Researcher: The target is a CUB domain of the Drosophila melanogaster cubilin homolog: CGGQFYNTEGIFSNPFYPNNVRNNSECQWIVRVPSNNVVFLTFEVFNLGSKTTCHTDYLQILEQDATGEEREMRRFCGEDNPKYYKSRRSQVLVRFHKTVNYDGIGWVIRFAGV

The starting nanobody, numbered sequentially along its chain, is: QVQLQESGGGLVQAGGSLRLSCATSTHLSSLSLVAWFRQAPGKEREFVAVLLIKDDIADYANSVKNRFTISRDNAKNTVYLQMNSLKPEDTAVYYCAAWEKVNGYNLRNSKFNWGQGTQVTVSS

Modeller: All structures and binding effects here are computed, not measured, and may be mistaken.

Researcher: The binder's Lys101, in CDR3, grazes the target's Arg110. Is binding predicted to be better or worse after K101R?

Modeller: Neither, it should be similar. Arg101 makes no lasting contact, so this side chain probably contributes little. The starting design stays.

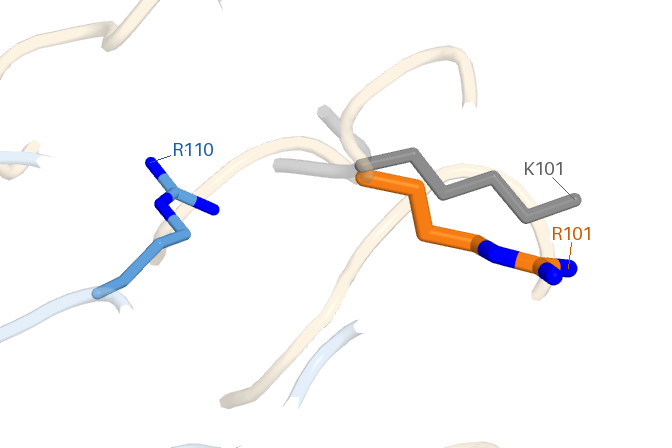
K101R beside the target's Arg110, with the old side chain gray, the new one orange and target residues blue. Dashes in these pictures mark polar contacts in a single prediction; the discussion ignores those that don't recur across predictions.

Researcher: Leu52, in the binder's CDR2, rests against the target's Lys83. How would you categorise the predicted effect of L52I?

Modeller: Affinity-neutral, and it isn't kept. Ile52 also rests on Lys83, as one might expect from a similarly sized hydrocarbon.

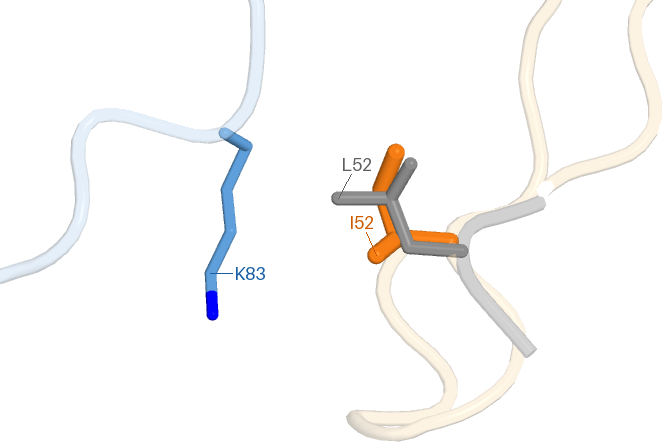
L52I with the target's Lys83.

Researcher: The binder's Asp55, also in CDR2, forms a salt bridge with that lysine. Tighter or looser predicted binding after D55S?

Modeller: Neither, really, so Asp55 stays. Serine loses the contact, which suggests the bridge adds little, perhaps because water competes for both charges.

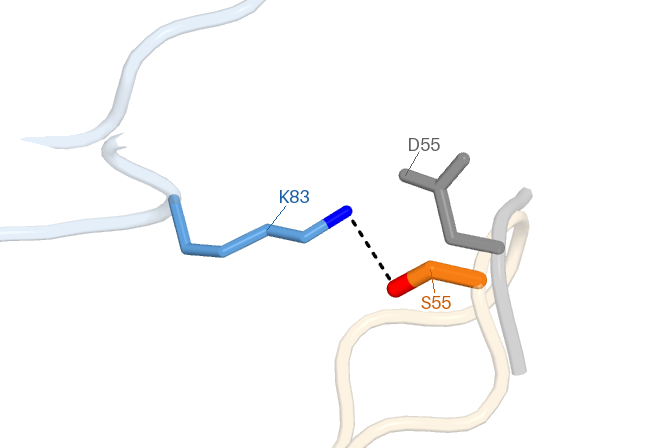
D55S with the target's Lys83.

Researcher: Leu33, in the binder's CDR1, lies against the target's Thr42. Should the binder do better or worse with L33Q?

Modeller: Much worse, by prediction, with no reliable bound arrangement. Leucine probably provides a snug nonpolar fit against this target strand, where a polar amide would be costly to bury. Leu33 stays.

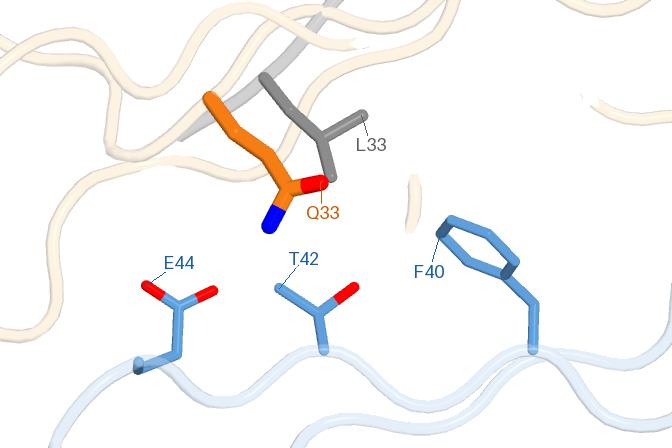
L33Q near the target's Phe40, Thr42 and Glu44.

Researcher: Back to the binder's Leu52, resting on the target's Lys83. Which category does L52G fall into?

Modeller: Affinity-neutral in the model, and not adopted. Gly52 loses the contact, while the binder's Trp99 gains a hydrogen bond to the target's Thr42. Even the whole leucine side chain seems dispensable.

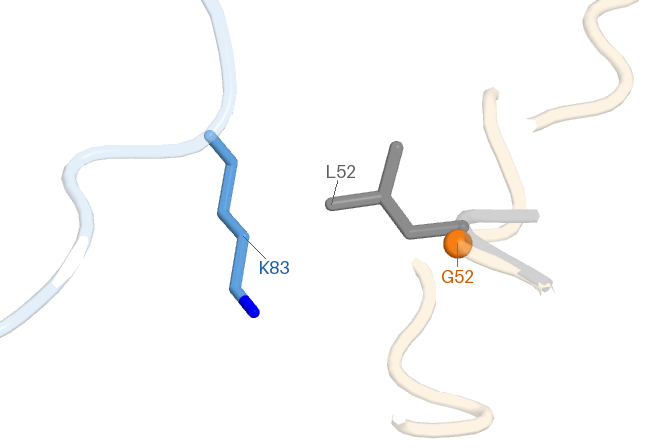
L52G with the target's Lys83.

Researcher: The binder's Phe112, in CDR3, covers the target's Ala112 and Val114, and its backbone hydrogen-bonds to the target's Glu9. Tighter or looser after F112V?

Modeller: Far looser, as predicted, with no convincing placement on the target. Valine is still hydrophobic, but probably too short to cover those small side chains. Phe112 stays.

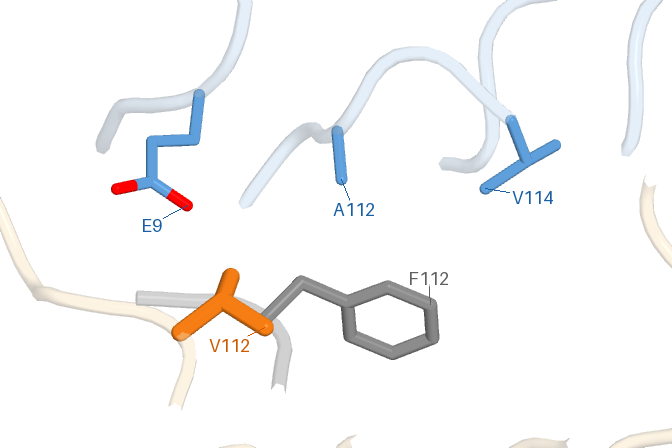
F112V with the target's Glu9, Ala112 and Val114.

Researcher: In the binder's CDR3, Trp99 spans the target's Thr42, Arg110, Phe111 and Ala112, while Leu107 touches its Ile11, Tyr17 and Val108. Better or worse with W99E and L107M together?

Modeller: Predicted to be much worse, and the pair is dropped. No dependable complex emerges. Losing the broad indole ring is the likelier cause, but this variant can't separate the two.

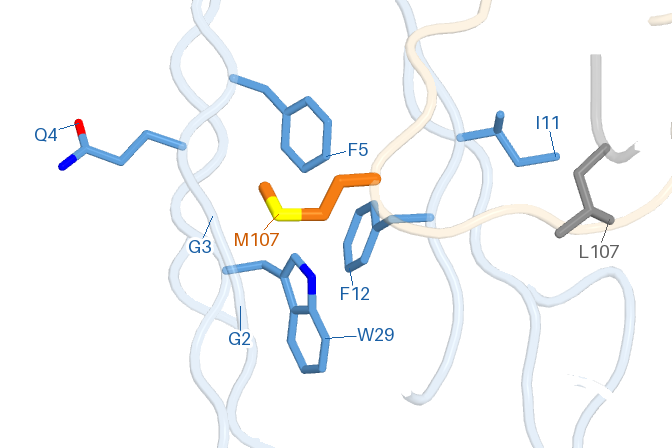
L107M, overlaid on the earlier design's pose, with target residues including Phe5, Ile11, Phe12 and Trp29.

Researcher: Then how would you categorise W99E alone, replacing the ring that spans those four target residues?

Modeller: Strongly affinity-reducing in the model, again without a trustworthy pose. This substitution suffices for the damage, leaving L107M's effect unknown. Glutamate could in principle pair with the target's Arg110, but the site seems to need a broad, mostly nonpolar face. Trp99 stays.

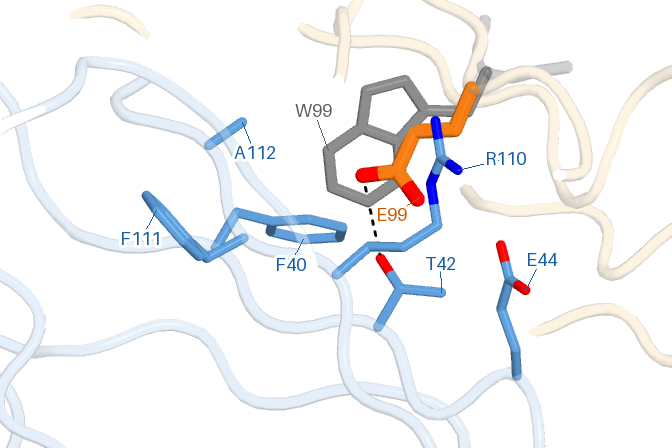
W99E with the target's Phe40, Thr42, Glu44, Arg110, Phe111 and Ala112.

Researcher: Ser32, in the binder's CDR1, hydrogen-bonds to the target's Glu44. Do you expect tighter or looser binding after S32E?

Modeller: Looser, in the prediction, so serine stays. Glu32 puts a negative charge near the target's Glu44, and the binder's Val102 loses contact with the target's Ile11 and Arg110. Repulsion probably disturbs the neighbouring packing.

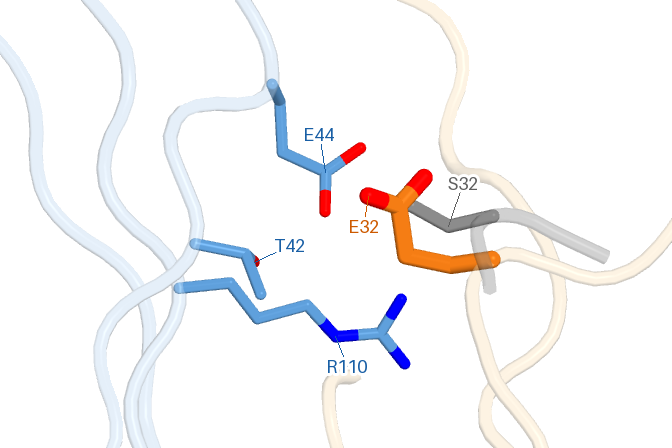
S32E with the target's Thr42, Glu44 and Arg110.

Researcher: The binder's Leu33 sits on the target's Thr42, and its CDR3 Val102 meets the target's Ile11, Glu44 and Arg110. Better or worse after L33Y with V102K?

Modeller: Much worse, the model suggests, and it finds no credible pose. Tyrosine may crowd the leucine's space, or lysine may sit badly beside the target's Arg110. Neither can be singled out, and neither is kept.

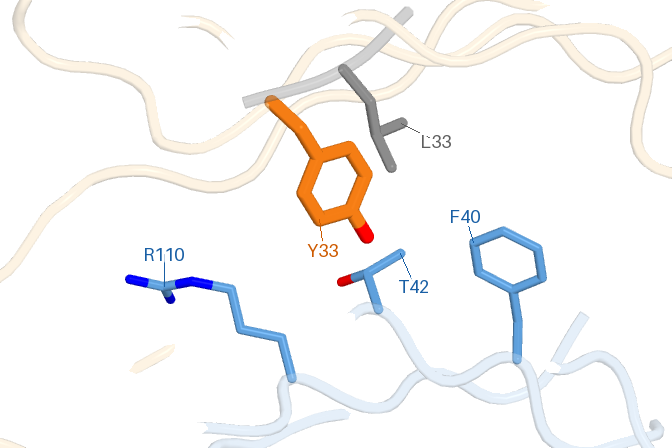
L33Y near the target's Phe40, Thr42 and Arg110.

Researcher: In the binder, Ser32 bonds to the target's Glu44 and Leu33 contacts its Thr42. Which category for S32N with L33H?

Modeller: Predicted to be sharply affinity-reducing, with the binder's placement uncertain, so both are discarded. That fits a preference for nonpolar leucine at 33, though Asn32 could share the blame.

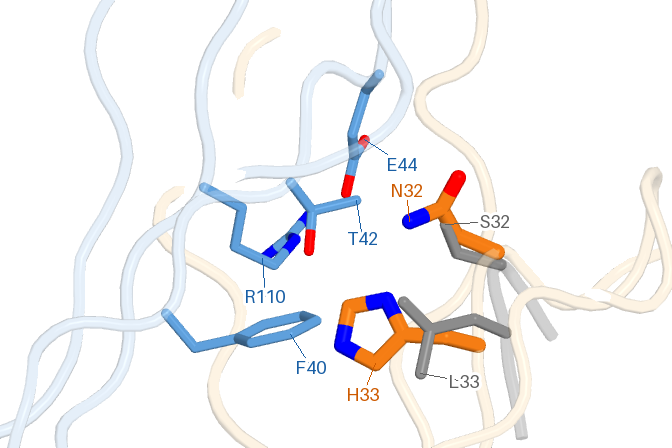
S32N and L33H with the target's Phe40, Thr42, Glu44 and Arg110.

Researcher: The binder's Trp99 and Phe112 both lie on the target strand around Ala112. Tighter or looser with W99F and F112G?

Modeller: Far looser by prediction, with no well-defined complex, so both original rings stay. Since even valine does poorly at 112, glycine could explain it alone. Whether phenylalanine can serve at 99 remains open.

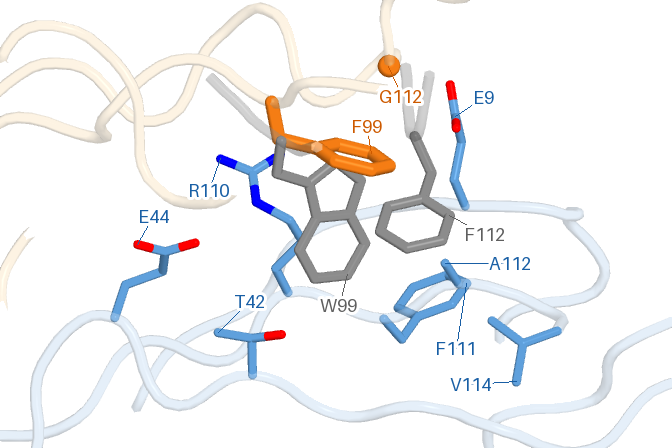
W99F and F112G with target residues including Glu9, Thr42, Arg110, Ala112 and Val114.

Researcher: The binder's Leu52 touches the target's Lys83, and its Val102 touches the target's Ile11, Glu44 and Arg110. Better or worse after L52W and V102H?

Modeller: Neither, predicted binding is similar. Trp52 reaches the target's Lys83 and Tyr84, His102 keeps only Ile11, and the binder's Trp99 picks up the target's Phe40. Gains and losses may cancel, or both positions may be tolerant. The starting design remains the best design so far.

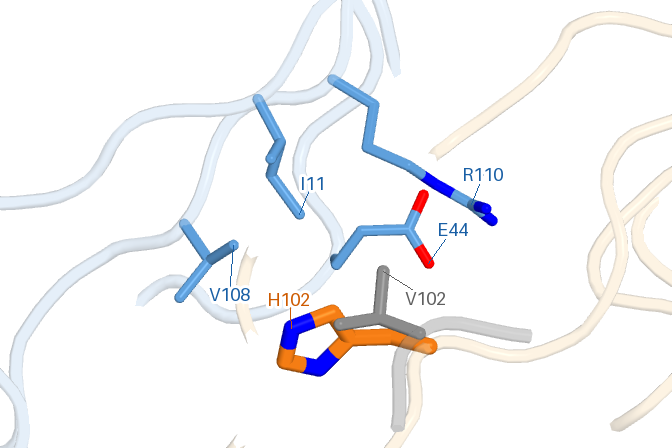
V102H with the target's Ile11, Glu44, Val108 and Arg110.

Researcher: The binder's Asp59, in CDR2, touches and hydrogen-bonds to the target's Tyr84, while its Phe112 covers the target's Ala112 and Val114. How would you categorise D59G with F112S?

Modeller: Heavily affinity-reducing, as computed, with no reliable pose, and the pair is dropped. Losing the ring at 112 is probably enough, so this says little about Gly59.

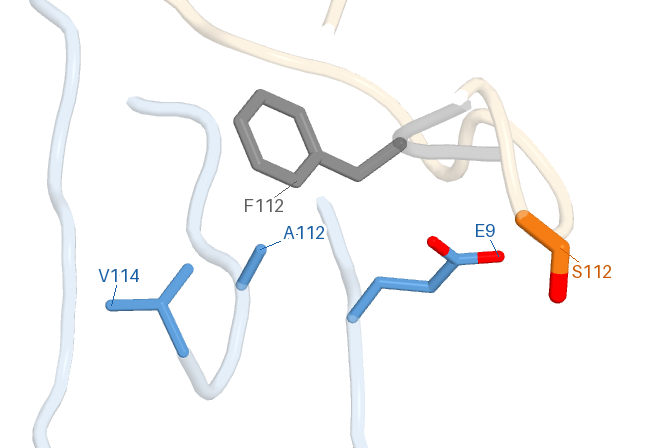
F112S, overlaid on the earlier design's pose, with the target's Glu9, Ala112 and Val114.

Researcher: In the binder's CDR3, Tyr105 has no persistent target contact, and Leu107 touches the target's Ile11, Tyr17 and Val108. Tighter or looser after Y105I and L107H?

Modeller: Tighter, in the prediction, making this the best design so far. Ile105 nestles against the target's Ile11, Ser13 and Tyr17, while His107 only brushes Ile11. Isoleucine seems to take over the nonpolar patch, though neither substitution can be credited alone. Elsewhere, the binder's Leu52 reaches the target's Phe40, its Ile57 reaches Tyr84, and its own framework Glu44 hydrogen-bonds to the target's Asn36.

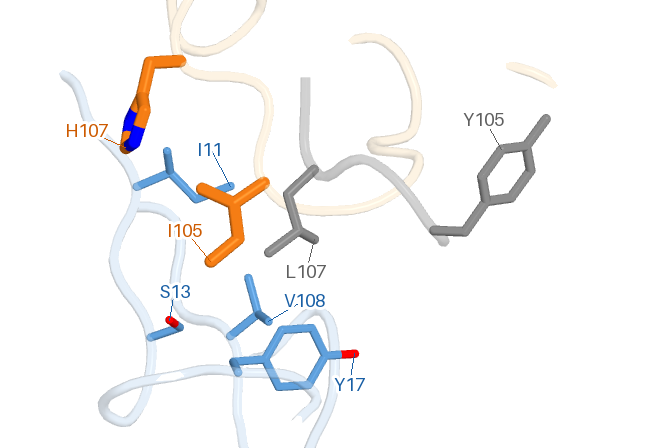
Y105I and L107H, with the two binders superimposed, beside the target's Ile11, Ser13, Tyr17 and Val108.

Researcher: In that design, the binder's Asp59 touches and hydrogen-bonds to the target's Tyr84 and forms a salt bridge with its Lys86. Better or worse after D59N?

Modeller: Better, the model says, so it joins Y105I and L107H in the best design so far. Asn59 hydrogen-bonds to both Tyr84 and Lys86 and rests against the target's Phe40. A neutral amide is probably easier to bury beside aromatic rings than a carboxylate, and can both donate and accept hydrogen bonds.

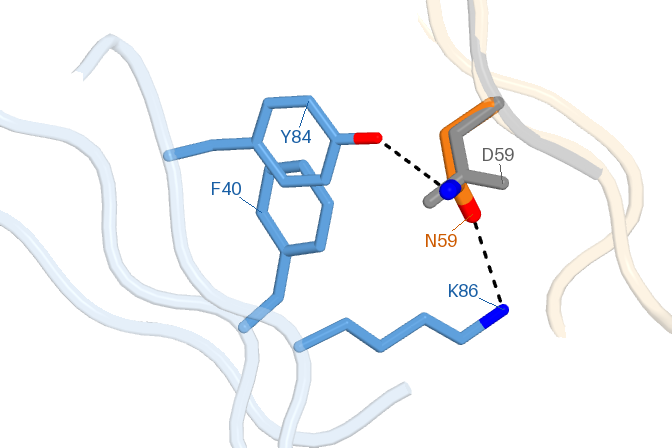
D59N with the target's Phe40, Tyr84 and Lys86.

Researcher: The binder's Trp99 still spans the target's Thr42, Arg110, Phe111 and Ala112. Its Phe112 now lies against the target's Glu9 and Ala112, keeping the backbone bond. Which category for W99V with F112H?

Modeller: Strongly affinity-reducing by prediction, without a dependable pose, so neither is kept. Valine offers less surface and histidine is more polar. Either could be responsible.

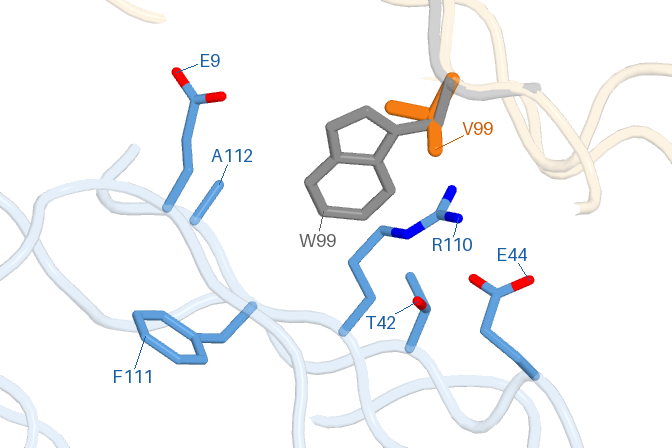
W99V, overlaid on the earlier design's pose, with target residues including Thr42, Arg110, Phe111 and Ala112.

Researcher: In the binder's CDR3, Asn109 skims the target's Arg110, and Ser110 sits against the target's Gly10 and Ile11. Tighter or looser after N109E and S110K?

Modeller: Predicted to be far looser, and the pair is dropped. Glu109 just grazes the target's Ile11, while Lys110 trades serine's packing for a backbone hydrogen bond to the target's Arg110. Lysine may be too long for that spot, but these contacts don't fully explain so large a loss.

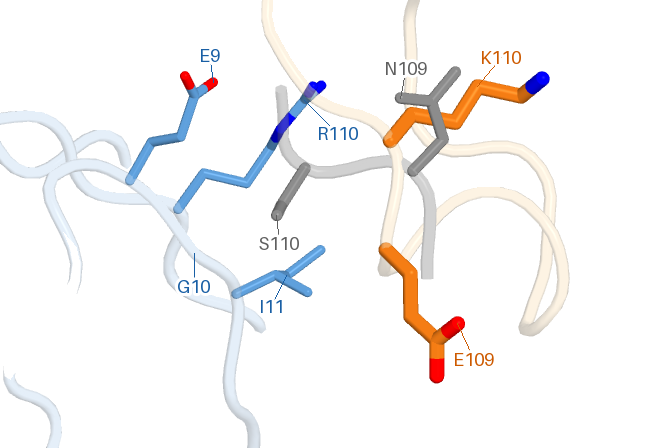
N109E and S110K with the target's Glu9, Gly10, Ile11 and Arg110.

Researcher: Which design is best overall?

Modeller: The one carrying D59N, Y105I and L107H, predicted to bind far better than the start, with a confidently modelled interface: QVQLQESGGGLVQAGGSLRLSCATSTHLSSLSLVAWFRQAPGKEREFVAVLLIKDDIANYANSVKNRFTISRDNAKNTVYLQMNSLKPEDTAVYYCAAWEKVNGINHRNSKFNWGQGTQVTVSS

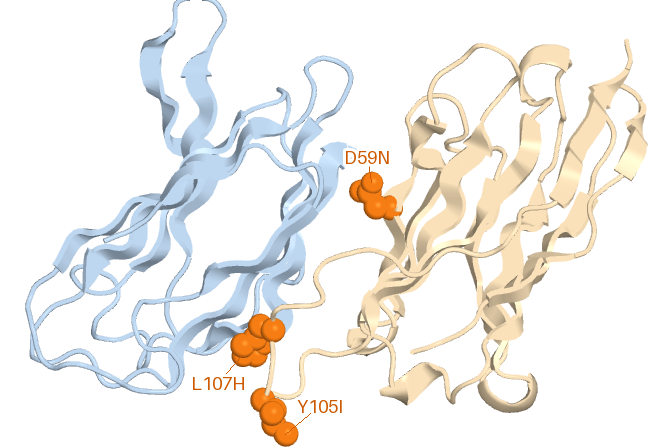
The final complex, with the target pale blue, the binder pale orange and side chains that differ from the start as orange spheres.

Researcher: What does this target want from a binder?

Modeller: The predictions favor large aromatic side chains, Trp99 and Phe112 in the binder, over the strand around the target's Ala112, with nonpolar Leu33 nearby. Backbone hydrogen bonds from the binder's Glu100 and Phe112 to the target's Arg110 and Glu9 accompany that packing. They also favor small, uncharged Ser32 facing the target's Glu44, and neutral Asn59 among its Phe40, Tyr84 and Lys86. Ile105 and His107 help as a pair, although only His107 keeps a clear contact, with the target's Ile11, in the final model.

Binder positions 52, 55 and 101 appear forgiving. The predictions argue against giving up the rings at 99 and 112, putting a polar residue at 33 or a negative charge at 32, and combining Glu109 with Lys110.